Scientist: The target is a two-component response regulator from Bacillota.

Target sequence: MNRLAYKNRSEVGFIDFDKIIFIEKLQNKTIIHTKNNEIEIHSSLNSVYDKLDKEIFIRTHRSYIVNINHIKKIIPWGQKTYRIIFKGIDEDALFSYERYKDFKDKVCQF

Starting nanobody, numbered sequentially along the chain: QVQLVESGGGLVQPGRSLRLSCAASGYTVSGSASAWYRQAPGKQRELVASIFDADEIDYADSVKGRFTISRDNGKNTVYLQMNSLKPEDTAVYYCNVGIRKYWGQGTQVTVSS

Backbone model:
């Protein structure tokens, strides 16, 4: 299934995986970021990750799930974290050092 | 509406200390990334220190061991304790929350004889 089903106070909805840029946990809320809007959903970040295609989405940080097809670049942010910069939006996500190392080893033929 | 107000900057002699504060309103700093950046004239803004929920903390090499980032969640405030200040630390210091999303106006730190 190439769509995420979600529920919030306003609607039950579906969003195509390719429209999802990244998903974050912010305070006690889970927020889907698209090119045009942000959608708060009731599901936890863990529950959302379980429903996503792991060939497309990576849990890059305890607070972030990222669609790899929307990544523009990944650059150091400090000594132990990396910033993820996306195509077409100004918001960033994070890649923890350990998860980035695993990602780079797994997919690295850049 | 999100507002970040930095304070605590000033002119100090080398070797002295300053404590910067960033009071946030409209955005809860616990459970998210907070950071201090600095920008000297003619240079790119650079990350100085960052703190994430569950106390993931990182520092630029140039300040490690001298600066300490911390957070008081009850006051919704992020701090930067700056010890052993050097002329090279002279810059406008900016508070950031939300990974470059929300910024304060900046506070000037000048370290000079």
């Amino acid at each position: 299934m190439n769509r995420l089903a979600y529920k919030n106070r306003s609607e039950v909805g579906f969003i195509d995986f390719d429209k999802i840029i990244f998903i974050e946990k912010l305070q006690n809320k889970t927020i889907i970021h698209t090119k045009n809007n942000e959608i708060e959903i009731h599901s936890s970040l863990n529950s959302v990750y379980d429903k996503l295609d792991k060939e497309i989405f990576i849990r890059t940080h305890r607070s972030y799930i990222v669609n790899i097809n929307h990544i523009k670049k990944i650059i150091p942010w400090g000594q132990k974290t990396y910033r993820i910069i996306f195509k077409g939006i100004d918001e960033d996500a994070l890649f923890s050092y350990e998860r980035y190392k695993d990602f780079k080893d797994k997919v690295c033929q850049f | 509406q999100v507002q970040l107000v930095e304070s605590g900057g000033g002119l100090v002699q080398p070797g002295r200390s300053l404590r910067l504060s960033c009071a946030a309103s409209g955005y809860t700093v616990s459970g998210s990334a907070s950071a201090w950046y600095r920008q000297a004239p003619g240079k790119q803004r650079e990350l100085v220190a960052s703190i994430f929920d569950a106390d993931e903390i990182d520092y630029a090499d140039s300040v490690k061991g001298r600066f300490t980032i911390s957070r008081d969640n009850g006051k919704n405030t992020v701090y930067l304790q700056m010890n052993s200040l050097k002329p090279e630390d002279t810059a406008v210091y900016y508070c950031n929350v939300g990974i470059r999303k929300y910024w304060g106006q900046g506070t000037q730190v000048t370290v000079s004889s």

The structures and binding effects discussed here are all computed, and none is measured.

For the first round, suppose we introduce Y27L/D53W into the nanobody. What happens to binding?

Colleague: Predicted binding decreases. In the starting design, Tyr27 in CDR1 rests against the target's Leu26, and Asp53 in CDR2 makes a backbone hydrogen bond to the target's Arg62. The variant has no reliable placement, so neither mutation can be singled out. Losing a negative charge near that arginine may contribute. We keep the starting design.

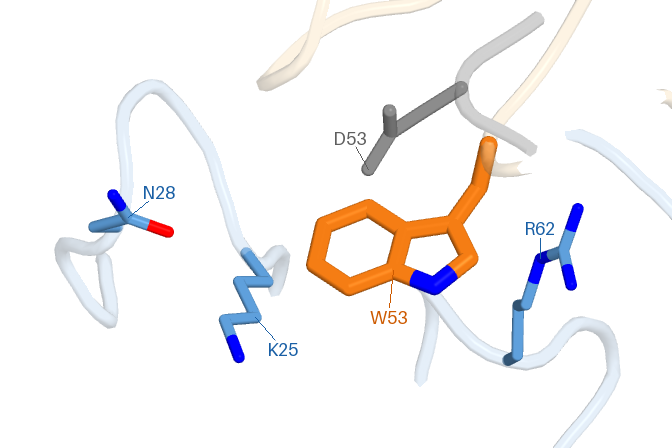
D53W near the target's Lys25, Asn28 and Arg62, with the old side chain gray, the new one orange and target residues blue. In every panel, a dashed line is a polar contact in that particular model; the text goes by what most predictions agree on, which may be fewer bonds.

Scientist: Is the G98R/R100N variant a stronger or weaker binder than the running best?

Colleague: Much stronger, by prediction. In CDR3, Gly98 has no steady contact, whereas Arg98 forms salt bridges with the target's Glu24 and Glu91. Arg100 sits against the target's Arg83, positive beside positive, and Asn100 keeps that contact without the charge. The binder's Ile99 loses touch with the target's Tyr64. Better charge matching probably explains the gain, though I can't divide the credit. Both mutations carry forward.

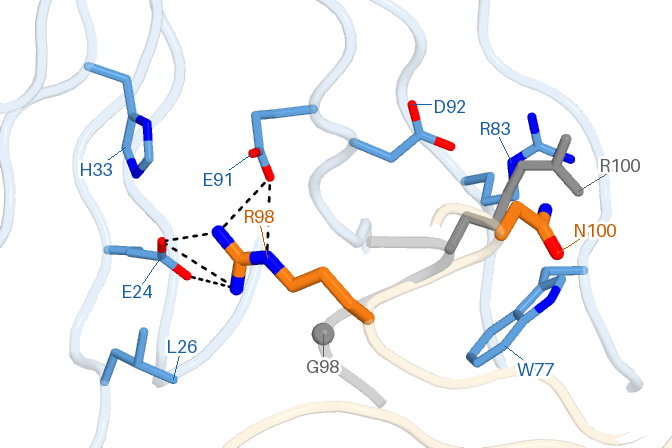
G98R/R100N with the target's Glu24, Arg83, Glu91 and neighboring residues.

Scientist: What would you expect T28I/V29I to do to the strength of binding, if anything?

Colleague: Probably nothing. In CDR1, Ile28 leans on the target's Gln27 as Thr28 does, and adds a backbone hydrogen bond to it. Neither valine nor isoleucine at 29 touches the target steadily. The extra hydrophobic bulk seems to find little to cover, and the running best stands.

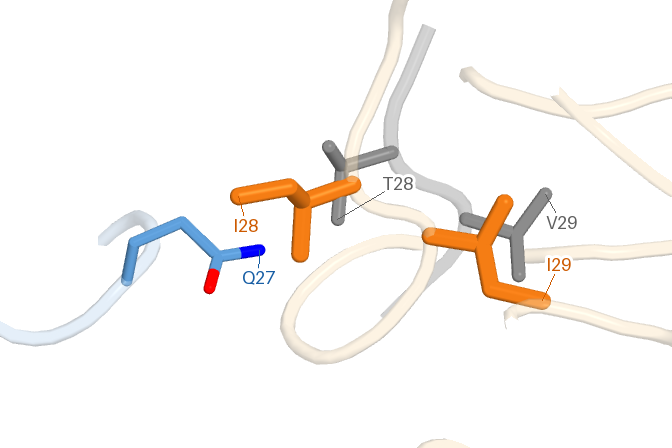
T28I/V29I beside the target's Gln27.

Scientist: If we make E56R, do we lose affinity?

Colleague: Yes, predicted affinity falls. Glu56 in CDR2 lies against the target's His61, hydrogen-bonds to it and forms a salt bridge with the target's Arg62. Arg56 gives all that up and puts a like charge near Arg62, which also loses its salt bridge to the binder's Asp55. This patch appears to want an acidic partner, so Glu56 stays.

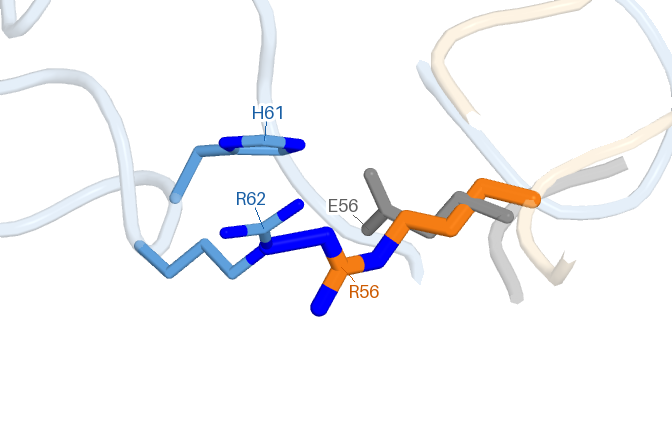
E56R with the target's His61 and Arg62.

Scientist: Say we introduce S30N. What happens to binding?

Colleague: It stays put in the predictions. Ser30 in CDR1 has a backbone hydrogen bond with the target's Gln27, and Asn30 has the same. A bond through the backbone plausibly depends little on which small polar side chain is attached. We keep serine.

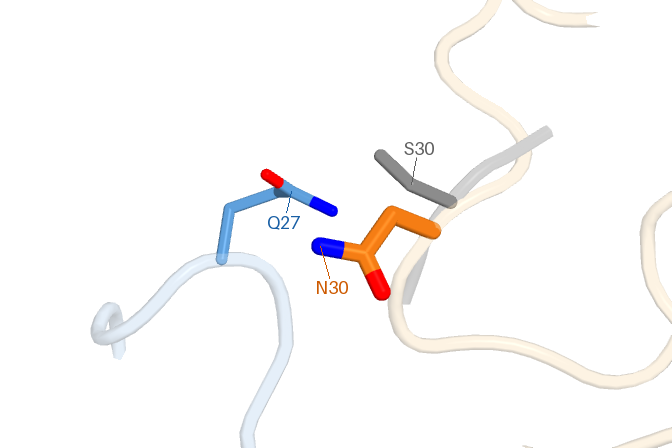
S30N beside the target's Gln27.

Scientist: Is I99L stronger or weaker than the running best?

Colleague: It's predicted to be stronger. Ile99 in CDR3 nestles against the target's Arg83, Asp92, Ala93 and Leu94. Leu99 keeps the stretch from Asp92 to Leu94 and trades Arg83 for the target's Trp77. Leucine is the same size but branches farther from the backbone, which may help it reach the tryptophan ring. It joins the running best.

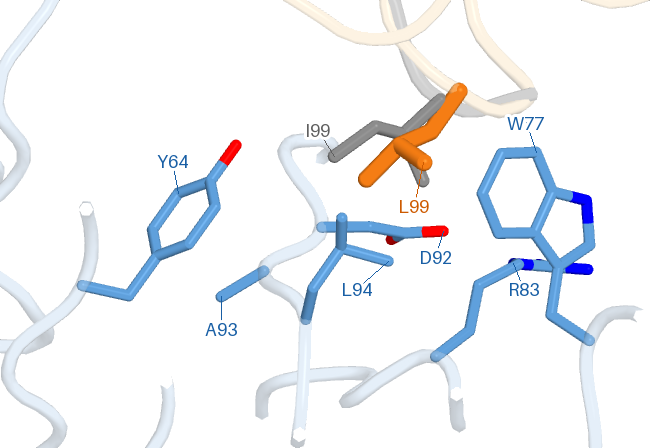
I99L among the target's Tyr64, Trp77, Arg83, Asp92, Ala93 and Leu94.

Scientist: What would you expect from S50V?

Colleague: Probably much weaker binding. Ser50 in CDR2 sits against the target's Trp77, and with valine there the complex has no dependable predicted arrangement. That leaves no new contacts to read, but a branched side chain may be too bulky in these surroundings. The running best is unchanged.

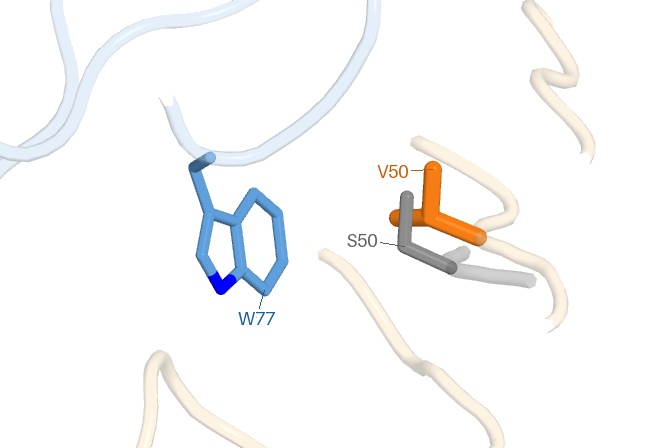
S50V next to the target's Trp77.

Scientist: If we make A33G/S50V, do we lose affinity?

Colleague: No, we're predicted to gain it. Ala33 in CDR1 and Ser50 both touch the target's Trp77. Now Gly33 only grazes it, while Val50 settles against it. The gain comes despite lost hydrogen bonds from the binder's Tyr37, Ile57 and Lys64 to the target's Trp77, Lys80 and Gln79, respectively.

Scientist: Why does valine behave differently here?

Colleague: The only difference from the previous round is Gly33, so I infer that removing alanine's methyl group makes room for valine against the ring. We don't know what A33G does alone. The pair carries forward.

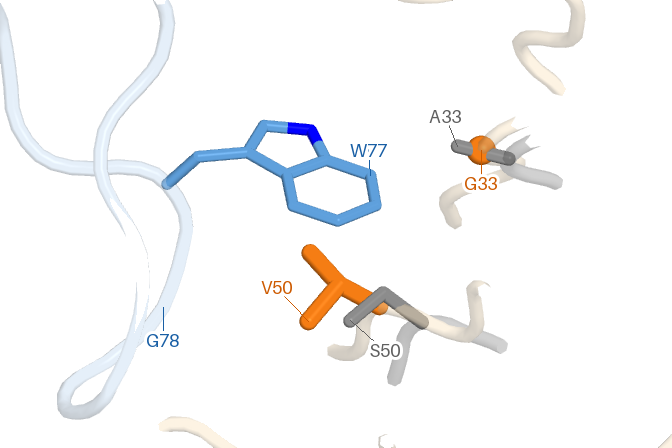
A33G/S50V with the target's Trp77 and Gly78.

Scientist: Suppose we introduce T28F/F52I. What happens to binding?

Colleague: Computed binding decreases. Phe28 meets the target's Gln27 much as threonine does. In CDR2, Phe52 spans the target's His61, Ser63, Tyr64 and Leu94, while Ile52 keeps only Leu94 of those and touches Trp77 and Thr81 instead. The binder's Ala35 and Tyr37 also gain contacts with Trp77. Losing the broad aromatic ring is the likelier cause, though it isn't isolated. Neither mutation is kept.

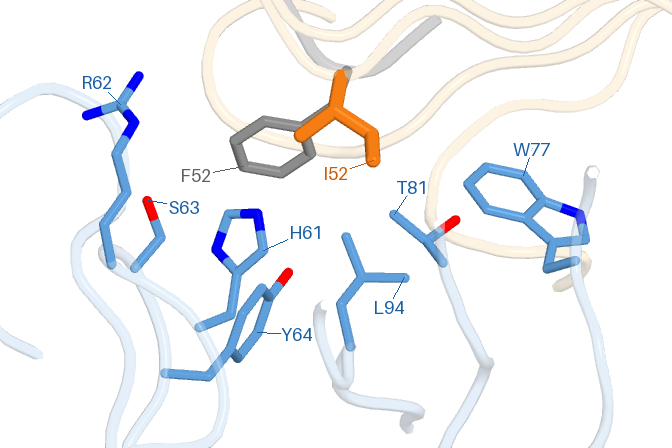
F52I with the target's His61, Ser63, Tyr64, Trp77, Leu94 and nearby residues.

Scientist: Is Y59K stronger or weaker than the running best?

Colleague: Far weaker, as modelled. Tyr59 in CDR2 has a backbone hydrogen bond with the target's Gln79, which Lys59 hardly reaches. The binder's Phe52 also loses the target's Ser63 and Tyr64, and Glu56 loses its hydrogen bond to His61. New contacts from the binder's Gly31 to Gln27 and Tyr37 to Trp77 don't compensate. Tyrosine may help hold CDR2 in position, so a side chain can matter even when its bond uses the backbone. Tyr59 stays.

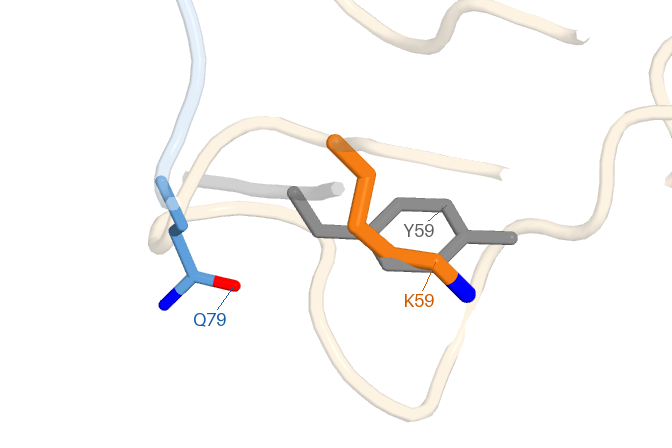
Y59K beside the target's Gln79.

Scientist: What would you expect E56R/L99R to do to binding?

Colleague: Probably weaken it greatly. The binder gives up Glu56, the partner of the target's His61 and Arg62, and Leu99, now lying among the target's Trp77, Arg83 and Asp92 to Leu94. No convincing complex emerges. E56R is already unfavorable alone in an earlier design, and Arg99 may add to the harm by bringing charge to a partly hydrophobic patch beside Arg83. We keep neither.

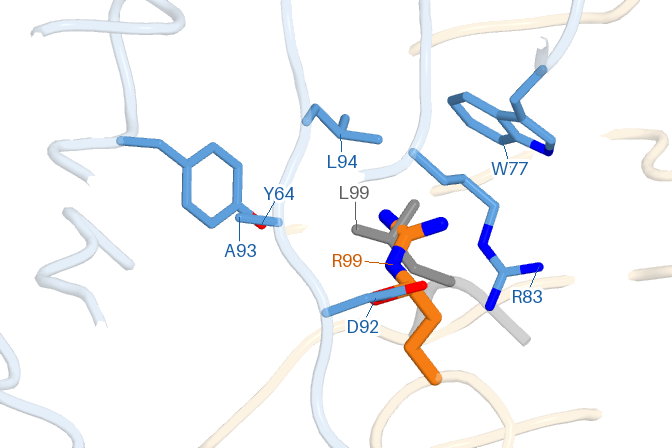
L99R among the target's Tyr64, Trp77, Arg83, Asp92, Ala93 and Leu94.

Scientist: If we make G33K/D58E, do we lose affinity?

Colleague: Yes, predicted affinity falls sharply. Gly33 just brushes the target's Trp77. Asp58 in CDR2 fits against the target's Gly78 and Gln79 and hydrogen-bonds to the backbone of Gln79 and Lys80. The variant can't be placed with confidence. Lysine could crowd the tryptophan, or glutamate could be too long for those bonds, and this round can't separate them. The running best holds.

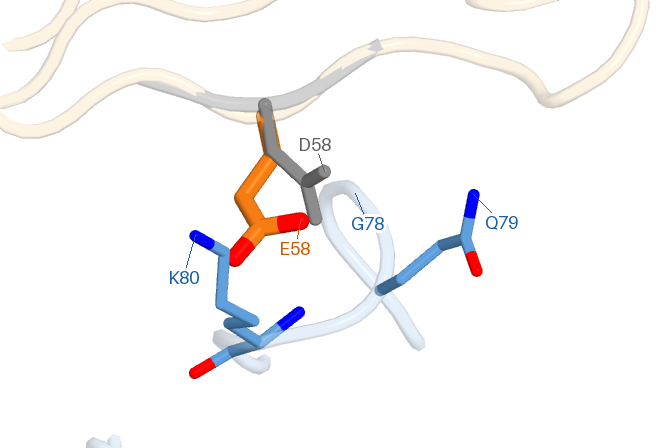
D58E, laid onto the earlier design's pose, with the target's Gly78, Gln79 and Lys80.

Scientist: Say we introduce G33L/S34V. What happens to binding?

Colleague: It's predicted to decrease a great deal. Both original CDR1 residues skim the target's Trp77. Leu33 presses against it, while Val34 has no steady contact. The binder's Tyr37 gains a hydrogen bond to Trp77, and Arg98 gains the target's Leu26 and Glu38. But Ser30 loses its bond to the target's Gln27, and Phe52 leaves Ser63 and Tyr64. Added bulk may be nudging the binder out of position. Both mutations are dropped.

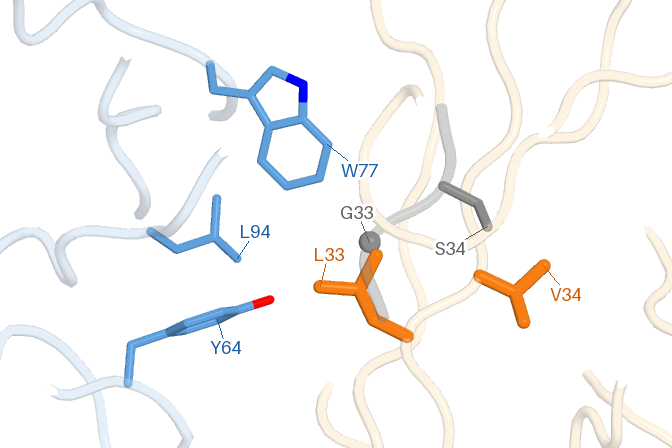
G33L/S34V with the target's Tyr64, Trp77 and Leu94.

Scientist: Is G33L/R98T stronger or weaker than the running best?

Colleague: The prediction is much weaker. Here Leu33 only grazes the target's Trp77 and Leu94. Thr98 touches the target's Leu26 but forfeits arginine's salt bridges to Glu24 and Glu91. The binder's Tyr27 and Tyr37 gain contacts with Gln27 and Trp77, while Ser30 and Phe52 lose the same partners as in the previous round. That repetition points toward Leu33, though the missing charge may matter too. We keep Gly33 and Arg98.

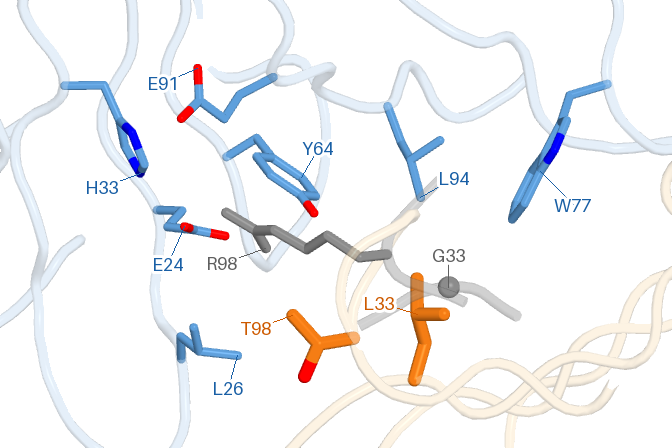
G33L/R98T with the target's Glu24, Leu26, Trp77, Glu91, Leu94 and nearby residues.

Scientist: What would you expect D58L to do, if anything?

Colleague: Probably weaken binding severely. Leucine is close to aspartate in shape, but its side chain can't accept hydrogen bonds from the target's backbone at Gln79 and Lys80. The model finds no trustworthy way to seat this variant, which suggests those bonds are an important anchor. Asp58 stays.

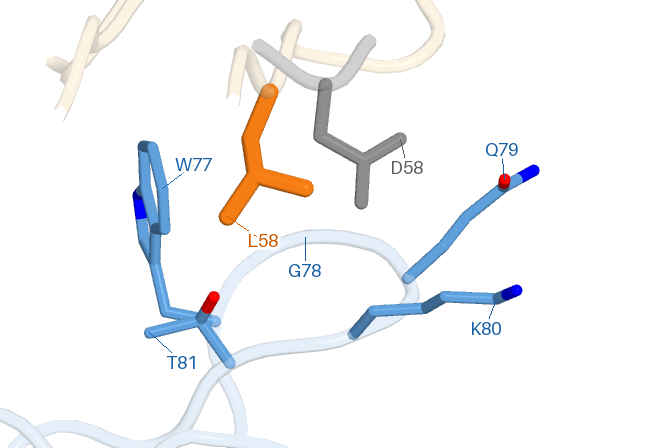
D58L beside the target's loop from Trp77 to Thr81.

Scientist: If we make S30D/S34N, do we lose affinity?

Colleague: No, predicted affinity is kept. Asp30 preserves the backbone hydrogen bond to the target's Gln27, and Asn34 brushes Trp77 as lightly as serine does. These CDR1 positions seem to tolerate small polar replacements without benefit, so the running best stands.

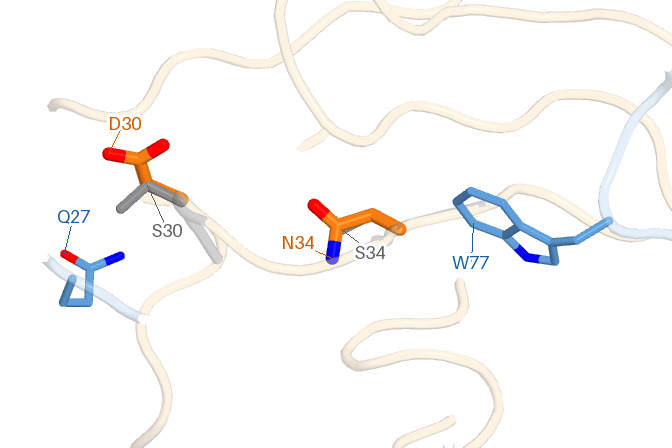
S30D/S34N with the target's Gln27 and Trp77.

Scientist: Which design is best overall?

Colleague: The one carrying A33G/S50V/G98R/I99L/R100N. It's predicted to bind far better than the start, with a confidently modelled interface.

Its sequence is: QVQLVESGGGLVQPGRSLRLSCAASGYTVSGSGSAWYRQAPGKQRELVAVIFDADEIDYADSVKGRFTISRDNGKNTVYLQMNSLKPEDTAVYYCNVRLNKYWGQGTQVTVSS

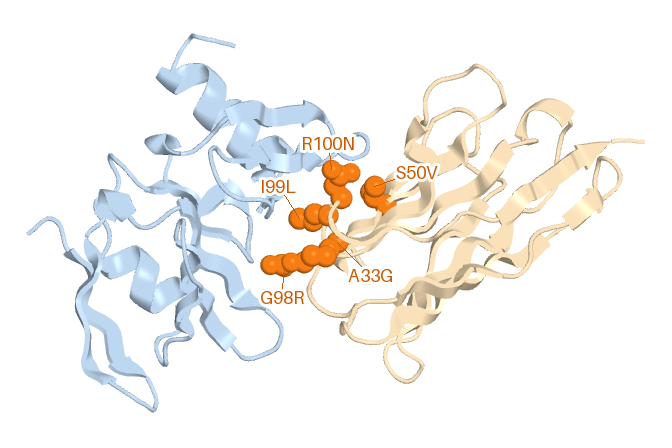
The whole final complex, with the target pale blue, the binder pale orange and side chains that differ from the start as orange spheres.

Scientist: So what does this target want from a binder?

Colleague: The predictions favor fitted hydrophobic contact around the target's Trp77 and Leu94. On the binder, that means leucine at 99, valine at 50 provided 33 is glycine, and probably an aromatic ring at 52. They also favor matched charges: Glu56 facing the target's Arg62, Arg98 facing Glu24 and Glu91, and neutral Asn100 beside Arg83, the last two supported as a pair. Binder Asp58 and Tyr59 appear to secure the target's loop around Gln79, while positions 28 to 30 accept modest changes.

The predictions argue against bulk at 33, positive charge facing the target's arginines, a hydrophobic replacement for Asp58 and lysine at 59. New contacts with Trp77 don't appear to pay when Phe52 loses its hold on the target's Ser63 and Tyr64.